Engineer: The target is an ArsR family transcriptional regulator from the TACK group, its residues written without a prefix: MEVEKVASALNSELRREILKVLAGEPETALGVLNKLKERGIKVRYRETVYRALEKLVEANLVEKFYKRGRGICYGLLVNHILLRIDEEKISIEGKKRIHSRSPVR

The starting antibody Fv, numbered sequentially along its heavy (H:) and light (L:) chains, is: VH: EVQLVQSGAEVKKPGSSVKVSCKASGYTFTDYDMHWVRQAPGQGLEWIGYIDPEKGGTKYAQKFQGRVTLTSDKSTSTAYMELSSLRSEDTAVYYCARFNSRKIAFDVWGQGTTVTVSS VL: DIQMTQSPSSLSASVGDRVTITCRASEHVESVVSWYQQKPGKVPKLLIYNANRLQEGVPSRFSGSGSGTDFTLTISSLQPEDVATYYCQHLYNEPFTFGQGTRLEIK

In silico complex, binder last:
């Protein structure tokens, strides 16, 4: 994971709210939009949510996959982030703890 | 090594049926949907449909609805495509292809099965 | 159904040339486009997925770009072994339609 991309991705209220939605279950961009509205988050357009999701994917916080009957879905790739600071570099590692994800092939 | 190995070439008369097999090896068969694609001589690629080998669910392109049946056998890791009421325009190479839902692409292809429909 | 239209239908280029093949979707498919190479007498092989991701084992001279409706496959320096027909495909929703193909030859 790239530290700069993760930091930039998390520096958005909208993207942080999207991560919370995905912590419950994977969703389509439209599904995320609907759940954000249910939670009182002001967002109107699927395209705004799609662009936010793609930034989370680029940061390796969210994975993108195809699900039969639903189309393109997004899910958490990680739910724990470890930042290491040492003399040579700053590095970031993500893990998914509590439950193993089912294999998606 | 992941492989998809298809059954041999078929020569059929109009109005008959053909059943092509696709045996998978080197991966967990039920973890990936199996898609079917055909290519008429000198033509491009045409999507036929898919089967979920775990649950048996299928979807077909509208053009093939009513003539194609996709099945699979978990115990032999083999997918099957049956095409009925054959016509000369069904002459093509038929491919099975593994769908990788995370890449969202067909990442492994069978060698193809030539089906020739002639009077 | 979403249609994929490739251009050109065929082209001829010299070894070392930069080659560009384009693909246009009839509707917005986000970035969900793959590219396949089919050498004469061979089966299709995945080159690029999700518009710009290089499949493992594919030479780095291949690259992809685009989003929405307009997509491009680029070969930075054409090699003799790149003689093939190239296909784009969208996988945004079913049916997963292919472009009509682009036949690439060496001059």
């Amino acid at each position: 994971m790239e530290v700069e991309k993760v930091a930039s991705a998390l520096n958005s209220e909208l993207r942080r709210e999207i991560l919370k939605v995905l912590a419950g279950e994977p969703e389509t961009a439209l599904g995320v939009l609907n759940k954000l509205k249910e939670r009182g988050i002001k967002v109107r357009y699927r395209e705004t949510v799609y662009r936010a999701l793609e930034k989370l994917v680029e940061a390796n916080l969210v994975e993108k996959f195809y699900k039969r009957g639903r189309g393109i879905c997004y899910g958490l790739l990680v739910n724990h982030i470890l930042l290491r600071i040492d003399e040579e570099k700053i590095s970031i590692e993500g893990k998914k703890r509590i439950h193993s994800r089912s294999p998606v092939r | 090594e992941v492989q998809l190995v298809q059954s041999g070439a078929e020569v059929k008369k109009p109005g008959s049926s053909v059943k092509v097999s696709c045996k998978a090896s080197g991966y967990t068969f039920t973890d990936y949907d199996m898609h079917w694609v055909r290519q008429a001589p000198g033509q491009g690629l045409e999507w036929i449909g898919y089967i979920d080998p775990e649950k048996g669910g299928t979807k077909y392109a509208q053009k093939f609805q009513g003539r194609v049946t996709l099945t699979s056998d978990k115990s032999t890791s083999t997918a099957y495509m049956e095409l009925s009421s054959l016509r000369s325009e069904d002459t093509a190479v038929y491919y099975c292809a593994r769908f990788n839902s995370r890449k969202i692409a067909f990442d492994v292809w069978g060698q193809g099965t030539t089906v020739t429909v002639s009077s | 159904d979403i249609q994929m239209t490739q251009s050109p239908s065929s082209l001829s280029a010299s070894v070392g040339d930069r080659v560009t093949i384009t693909c246009r979707a009839s509707e917005h498919v986000e970035s969900v486009v793959s590219w396949y190479q089919q050498k004469p007498g061979k089966v299709p092989k995945l080159l690029i997925y999700n518009a710009n991701r290089l499949q493992e084992g594919v030479p780095s001279r291949f690259s992809g770009s685009g989003s929405g409706t307009d997509f491009t496959l680029t070969i930075s320096s054409l090699q003799p072994e790149d003689v093939a027909t190239y296909y784009c495909q969208h996988l945004y929703n079913e049916p997963f339609t292919f472009g009509q193909g682009t036949r690439l030859e060496i001059k």

Analyst: All structures and binding outcomes here are computed predictions, not assay results.

Engineer: Characterise the effect of L:S31H and L:E94L on binding.

Analyst: Unfavourable: predicted binding suffers, so the starting design stays. L:H31 packs against and hydrogen-bonds to target Y50, but gives up serine's hydrogen bond to K64. Leucine at L:94 cannot replace glutamate's hydrogen bond to Y66 and only grazes that ring.

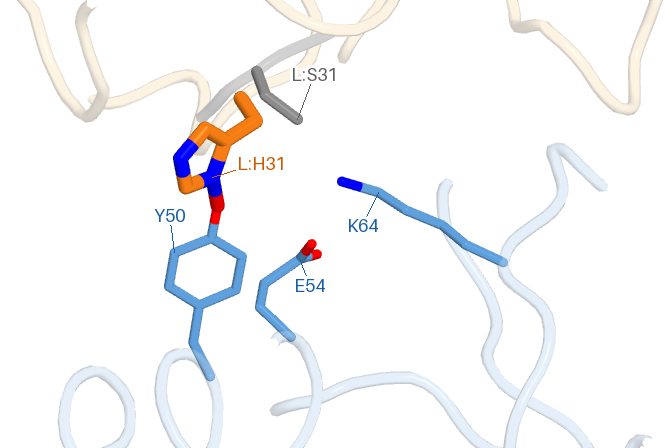
L:S31H beside target Y50, E54 and K64, with the old side chain gray, the new one orange and target residues blue. In every panel, a dashed line is a polar contact in that particular model; the text follows the consensus of the predictions, so the two can differ.

Engineer: Does the variant with H:N100T and H:R102K bind more tightly or more loosely?

Analyst: Far more loosely, by prediction. H:N100 has no steady contact, whereas H:R102 forms a salt bridge with E63 and rests against V104. Lysine keeps the charge but lacks arginine's broad, flat tip. That may matter, but the variant cannot be placed reliably enough to tell.

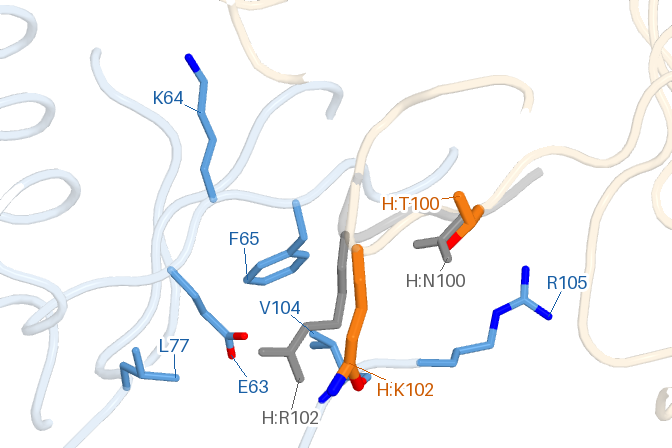
H:R102K and H:N100T with target E63, F65, V104 and R105.

Engineer: Assess whether H:F99M, H:S101Y and H:I104W together gain or lose affinity.

Analyst: They are expected to lose a great deal. H:F99 originally lies against Y66, H:S101 pairs with its backbone, and H:I104 covers K64 through Y66. Two larger aromatics might crowd this strand, though the variant's binding geometry is uncertain.

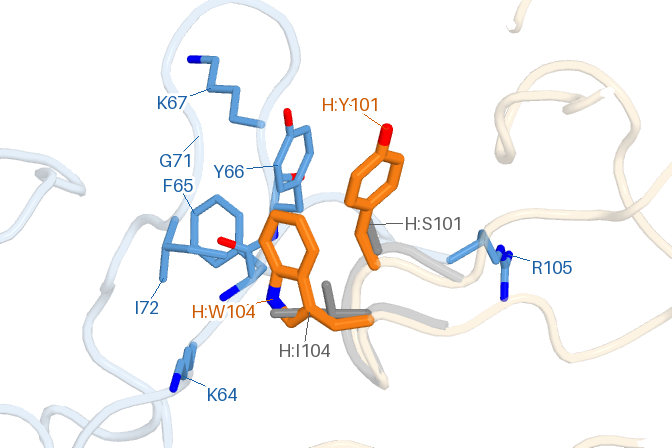
H:S101Y and H:I104W laid onto the earlier design's pose, with target K64, F65, Y66 and R105.

Engineer: Could H:D52L with L:N93S give a tighter hold?

Analyst: No, the modelled hold is looser. Leucine still touches R68 but loses aspartate's salt bridge, and a greasy side chain may be a poor neighbour for that charge. L:S93 also drops a faint contact with Y66.

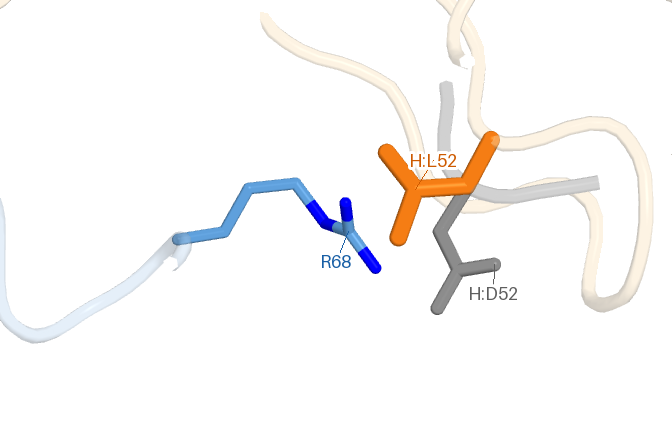
H:D52L beside target R68.

Engineer: What effect do H:Y50N, H:S101E and L:N50D have?

Analyst: A favourable one: predicted binding improves, and all three enter the running best. H:N50 hydrogen-bonds to R68 where tyrosine only packed, L:D50 turns a glancing contact with K64 into a salt bridge, and H:E101 keeps the backbone pairing with Y66. L:E30 also gains a hydrogen bond to Y74. These polar gains plausibly outweigh losing the H:D52 bridge to R68 and the L:E94 contacts with Y66.

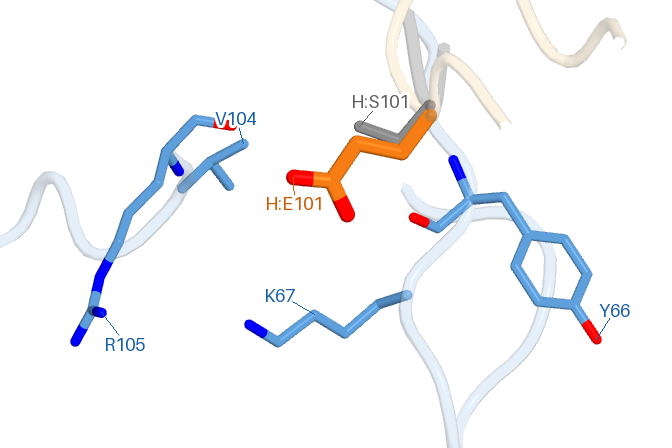
H:S101E with target Y66, K67, V104 and R105.

Engineer: Against that running best, is binding tighter or looser with H:D33Y, H:K59A and L:S31L?

Analyst: Much looser, as computed. H:33 trades its salt bridge with R68 for packing, while H:59 remains marginal. L:L31 meets target Y50 and E54 but cannot hydrogen-bond to K64. R68 finds new partners in H:G57 and L:E94, apparently without making up the loss.

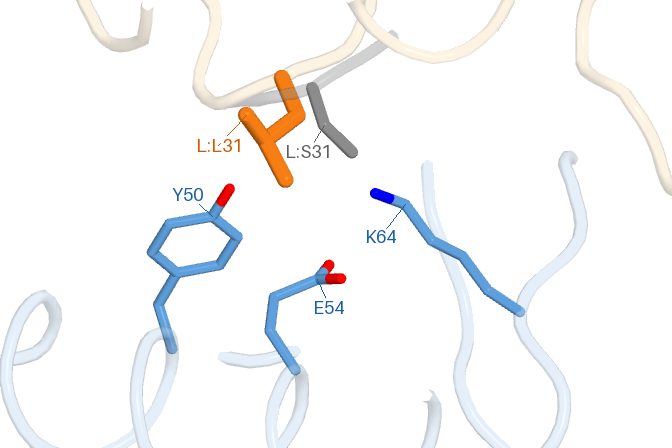
L:S31L with target Y50, E54 and K64.

Engineer: Is affinity likely to rise or fall with H:E54T, H:E101F and L:E30P?

Analyst: It is predicted to fall. H:F101 keeps the backbone bond and adds packing against Y66 and R68, but H:N50 loses its bond to R68. Proline at L:30 gains a backbone bond to K64 while sacrificing the R46 salt bridge and Y74 hydrogen bond. H:54 stays peripheral, so the lost polar contacts seem the likelier cost.

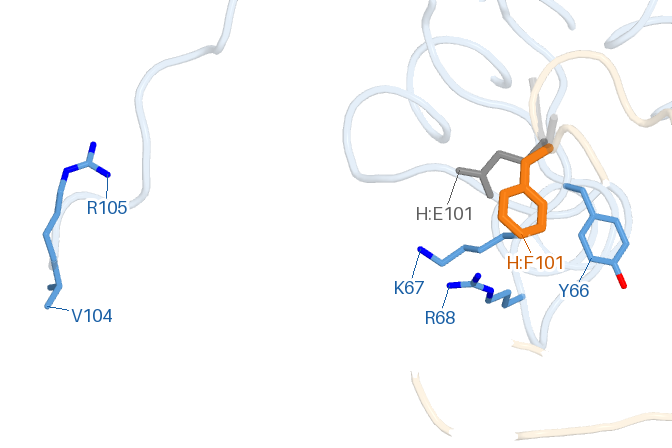
H:E101F with target Y66, R68 and R105.

Engineer: Could H:D31G, L:V32I and L:D50F tighten the hold?

Analyst: No, the predicted hold is far looser. L:I32 and L:F50 both press against K64, which loses its salt bridge to L:D50 and its hydrogen bond to L:S31. Surrounding a lysine with hydrocarbon while removing its polar partners is probably costly. H:G31 loses only a passing touch on R105.

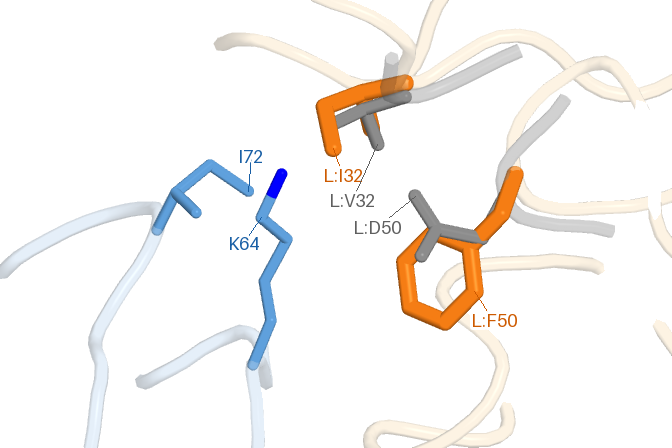
L:V32I and L:D50F with target K64 and I72.

Engineer: Characterise the step combining H:D31E, H:N50Y and H:F99I.

Analyst: Strongly unfavourable for predicted binding. It replaces the asparagine bonded to R68, the phenylalanine against Y66 and an aspartate that skims R105. No dependable arrangement emerges for the variant, so its contacts cannot explain the drop.

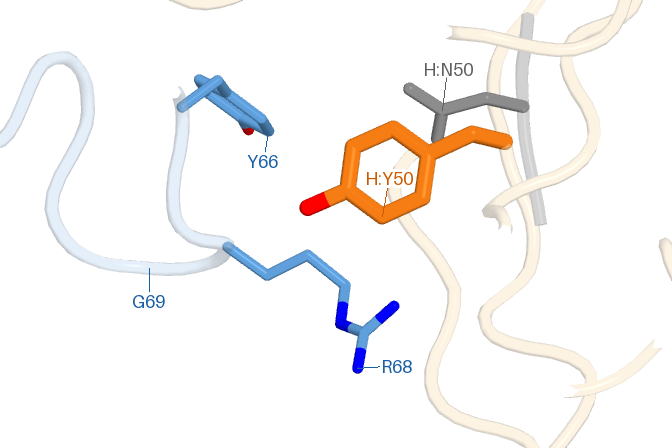
H:N50Y with target Y66, R68 and G69.

Engineer: Do L:R53K and L:N93R make it bind more tightly or more loosely?

Analyst: More tightly in the prediction, and both are carried forward. Their own contacts do not explain it: L:K53 loses a faint touch on V57, and L:R93 only brushes Y66, as asparagine does. The benefit may be indirect, since H:G57 gains a backbone hydrogen bond to R68 and L:E30 no longer sits close to the like charge of target E54.

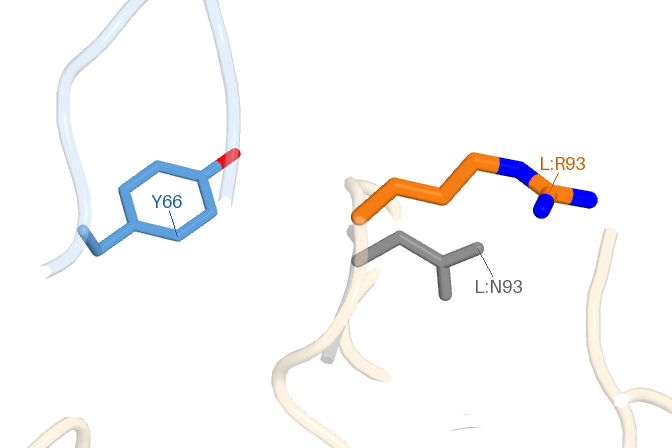
L:N93R beside target Y66.

Engineer: Assess H:N50Y, H:D52Q and L:L91F for a gain or loss of affinity.

Analyst: A large loss is expected. H:Y50 replaces a hydrogen bond to R68 with packing, and the H:G57 bond disappears. H:Q52 hydrogen-bonds to R68 but forfeits the salt bridge that H:D52 now makes with R105. L:91 remains marginal. Although H:E101 gains a bridge to R68, the tyrosine may disturb how that arginine is seated.

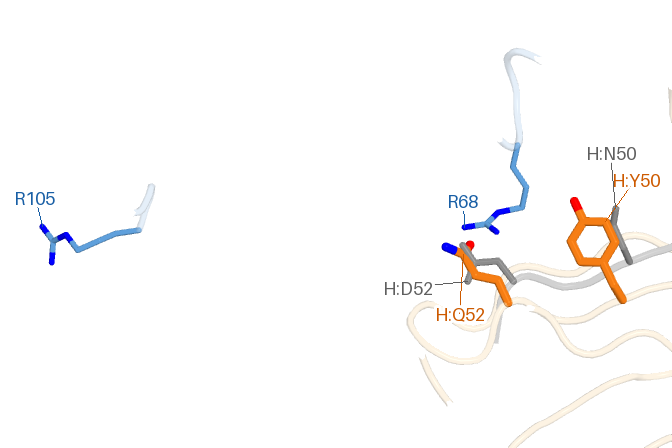
H:D52Q and H:N50Y with target R68 and R105.

Engineer: Could H:R102M, L:V32I and L:F96I give a firmer hold?

Analyst: No, a much looser one is predicted, and the binder shifts. H:M102 lies against E63 and F65 but has no charge for the salt bridge. L:I96 loses phenylalanine's contact with Y66, while L:I32 adds packing against K64. L:H28 also lets go of target E47 and Y50, suggesting the disruption spreads.

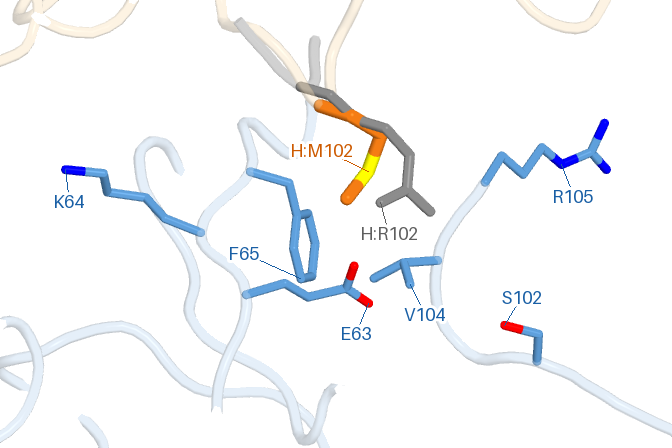
H:R102M with target E63, F65 and V104.

Engineer: How do H:N50L, L:D50S and L:E94T affect binding?

Analyst: Predicted binding suffers badly. Each mutation removes a polar link: the H:N50 hydrogen bond to R68, the L:D50 salt bridge to K64, and the L:E94 hydrogen bond to Y66, which the running best has regained. Removing the like charge near target E54 apparently cannot compensate.

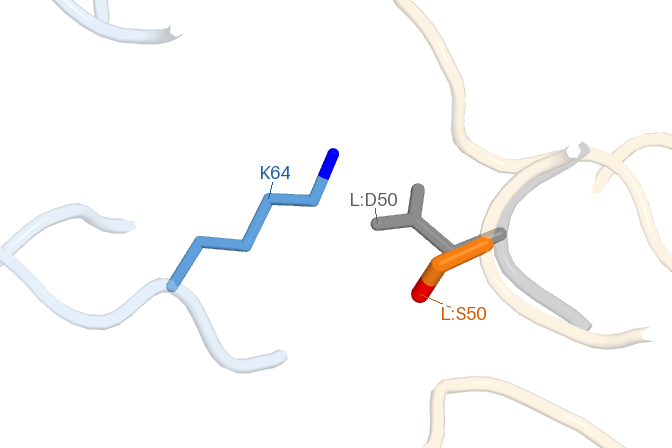
L:D50S beside target K64.

Engineer: Is binding tighter or looser with H:D52Q, H:E101D and H:A105I?

Analyst: Tighter, as modelled, and this becomes the running best. The shorter H:D101 keeps the backbone bond to Y66, packs against it, and takes over the R105 salt bridge from H:52, where glutamine still touches R68. L:E94 gains packing against Y66, and H:I105 makes no steady contact. No single mutation can take the credit, but H:D52Q is evidently tolerable in this company.

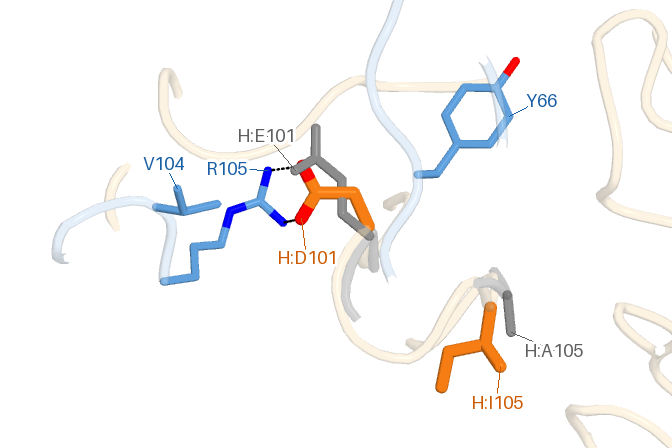
H:E101D and H:A105I with target Y66, V104 and R105.

Engineer: Would H:D101A, L:E30Y and L:D50N gain or lose affinity?

Analyst: They are predicted to lose it, so none is kept. H:A101 retains the Y66 contacts but not the R105 bridge. L:Y30 still meets target Y50 but loses the Y74 bond, and L:N50 reduces the K64 bridge to a hydrogen bond. Removing three acids probably weakens the match to this basic surface.

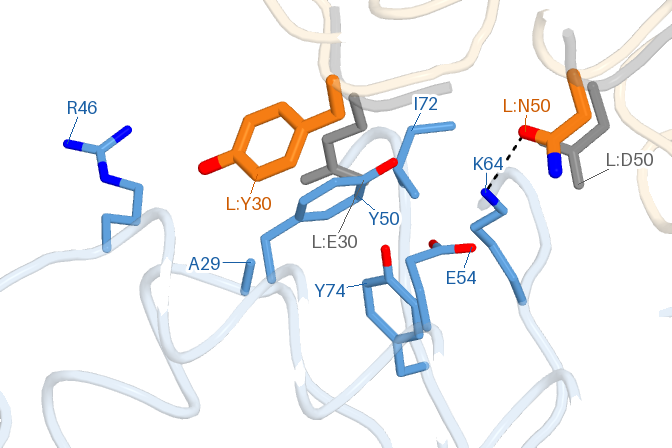
L:E30Y and L:D50N with target Y50, E54, K64 and Y74.

Engineer: Which design is best overall?

Analyst: The one carrying H:Y50N, H:D52Q, H:S101D, H:A105I, L:N50D, L:R53K and L:N93R. It has a confidently modelled interface and is predicted to bind far better than the start: VH: EVQLVQSGAEVKKPGSSVKVSCKASGYTFTDYDMHWVRQAPGQGLEWIGNIQPEKGGTKYAQKFQGRVTLTSDKSTSTAYMELSSLRSEDTAVYYCARFNDRKIIFDVWGQGTTVTVSS VL: DIQMTQSPSSLSASVGDRVTITCRASEHVESVVSWYQQKPGKVPKLLIYDANKLQEGVPSRFSGSGSGTDFTLTISSLQPEDVATYYCQHLYREPFTFGQGTRLEIK

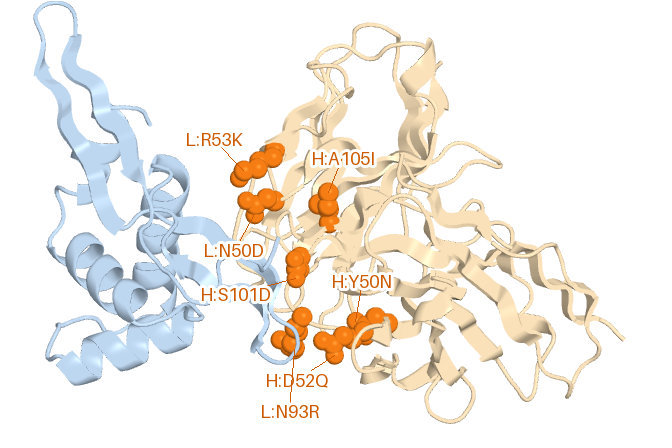
The whole final complex, with the target pale blue, the binder pale orange and side chains that differ from the start as orange spheres.

Engineer: What does this target want from a binder?

Analyst: The predictions favour polar partners for its charged residues: an acid at H:33 and a compact amide at H:50 for R68, aspartate at H:101 for R105, an acid at L:50 and serine at L:31 for K64, and arginine at H:102 for E63.

Around Y66, they favour backbone pairing from H:101, phenylalanines at H:99 and L:96, and a hydrogen-bonding glutamate at L:94. Modest aliphatic side chains at H:104 and L:32 cover I72, while L:E30 bonds to Y74.

They disfavour swapping those polar partners for hydrophobic bulk, especially beside K64 and R68, or removing the rings against Y66. Because every step combines mutations, each positional preference remains an inference.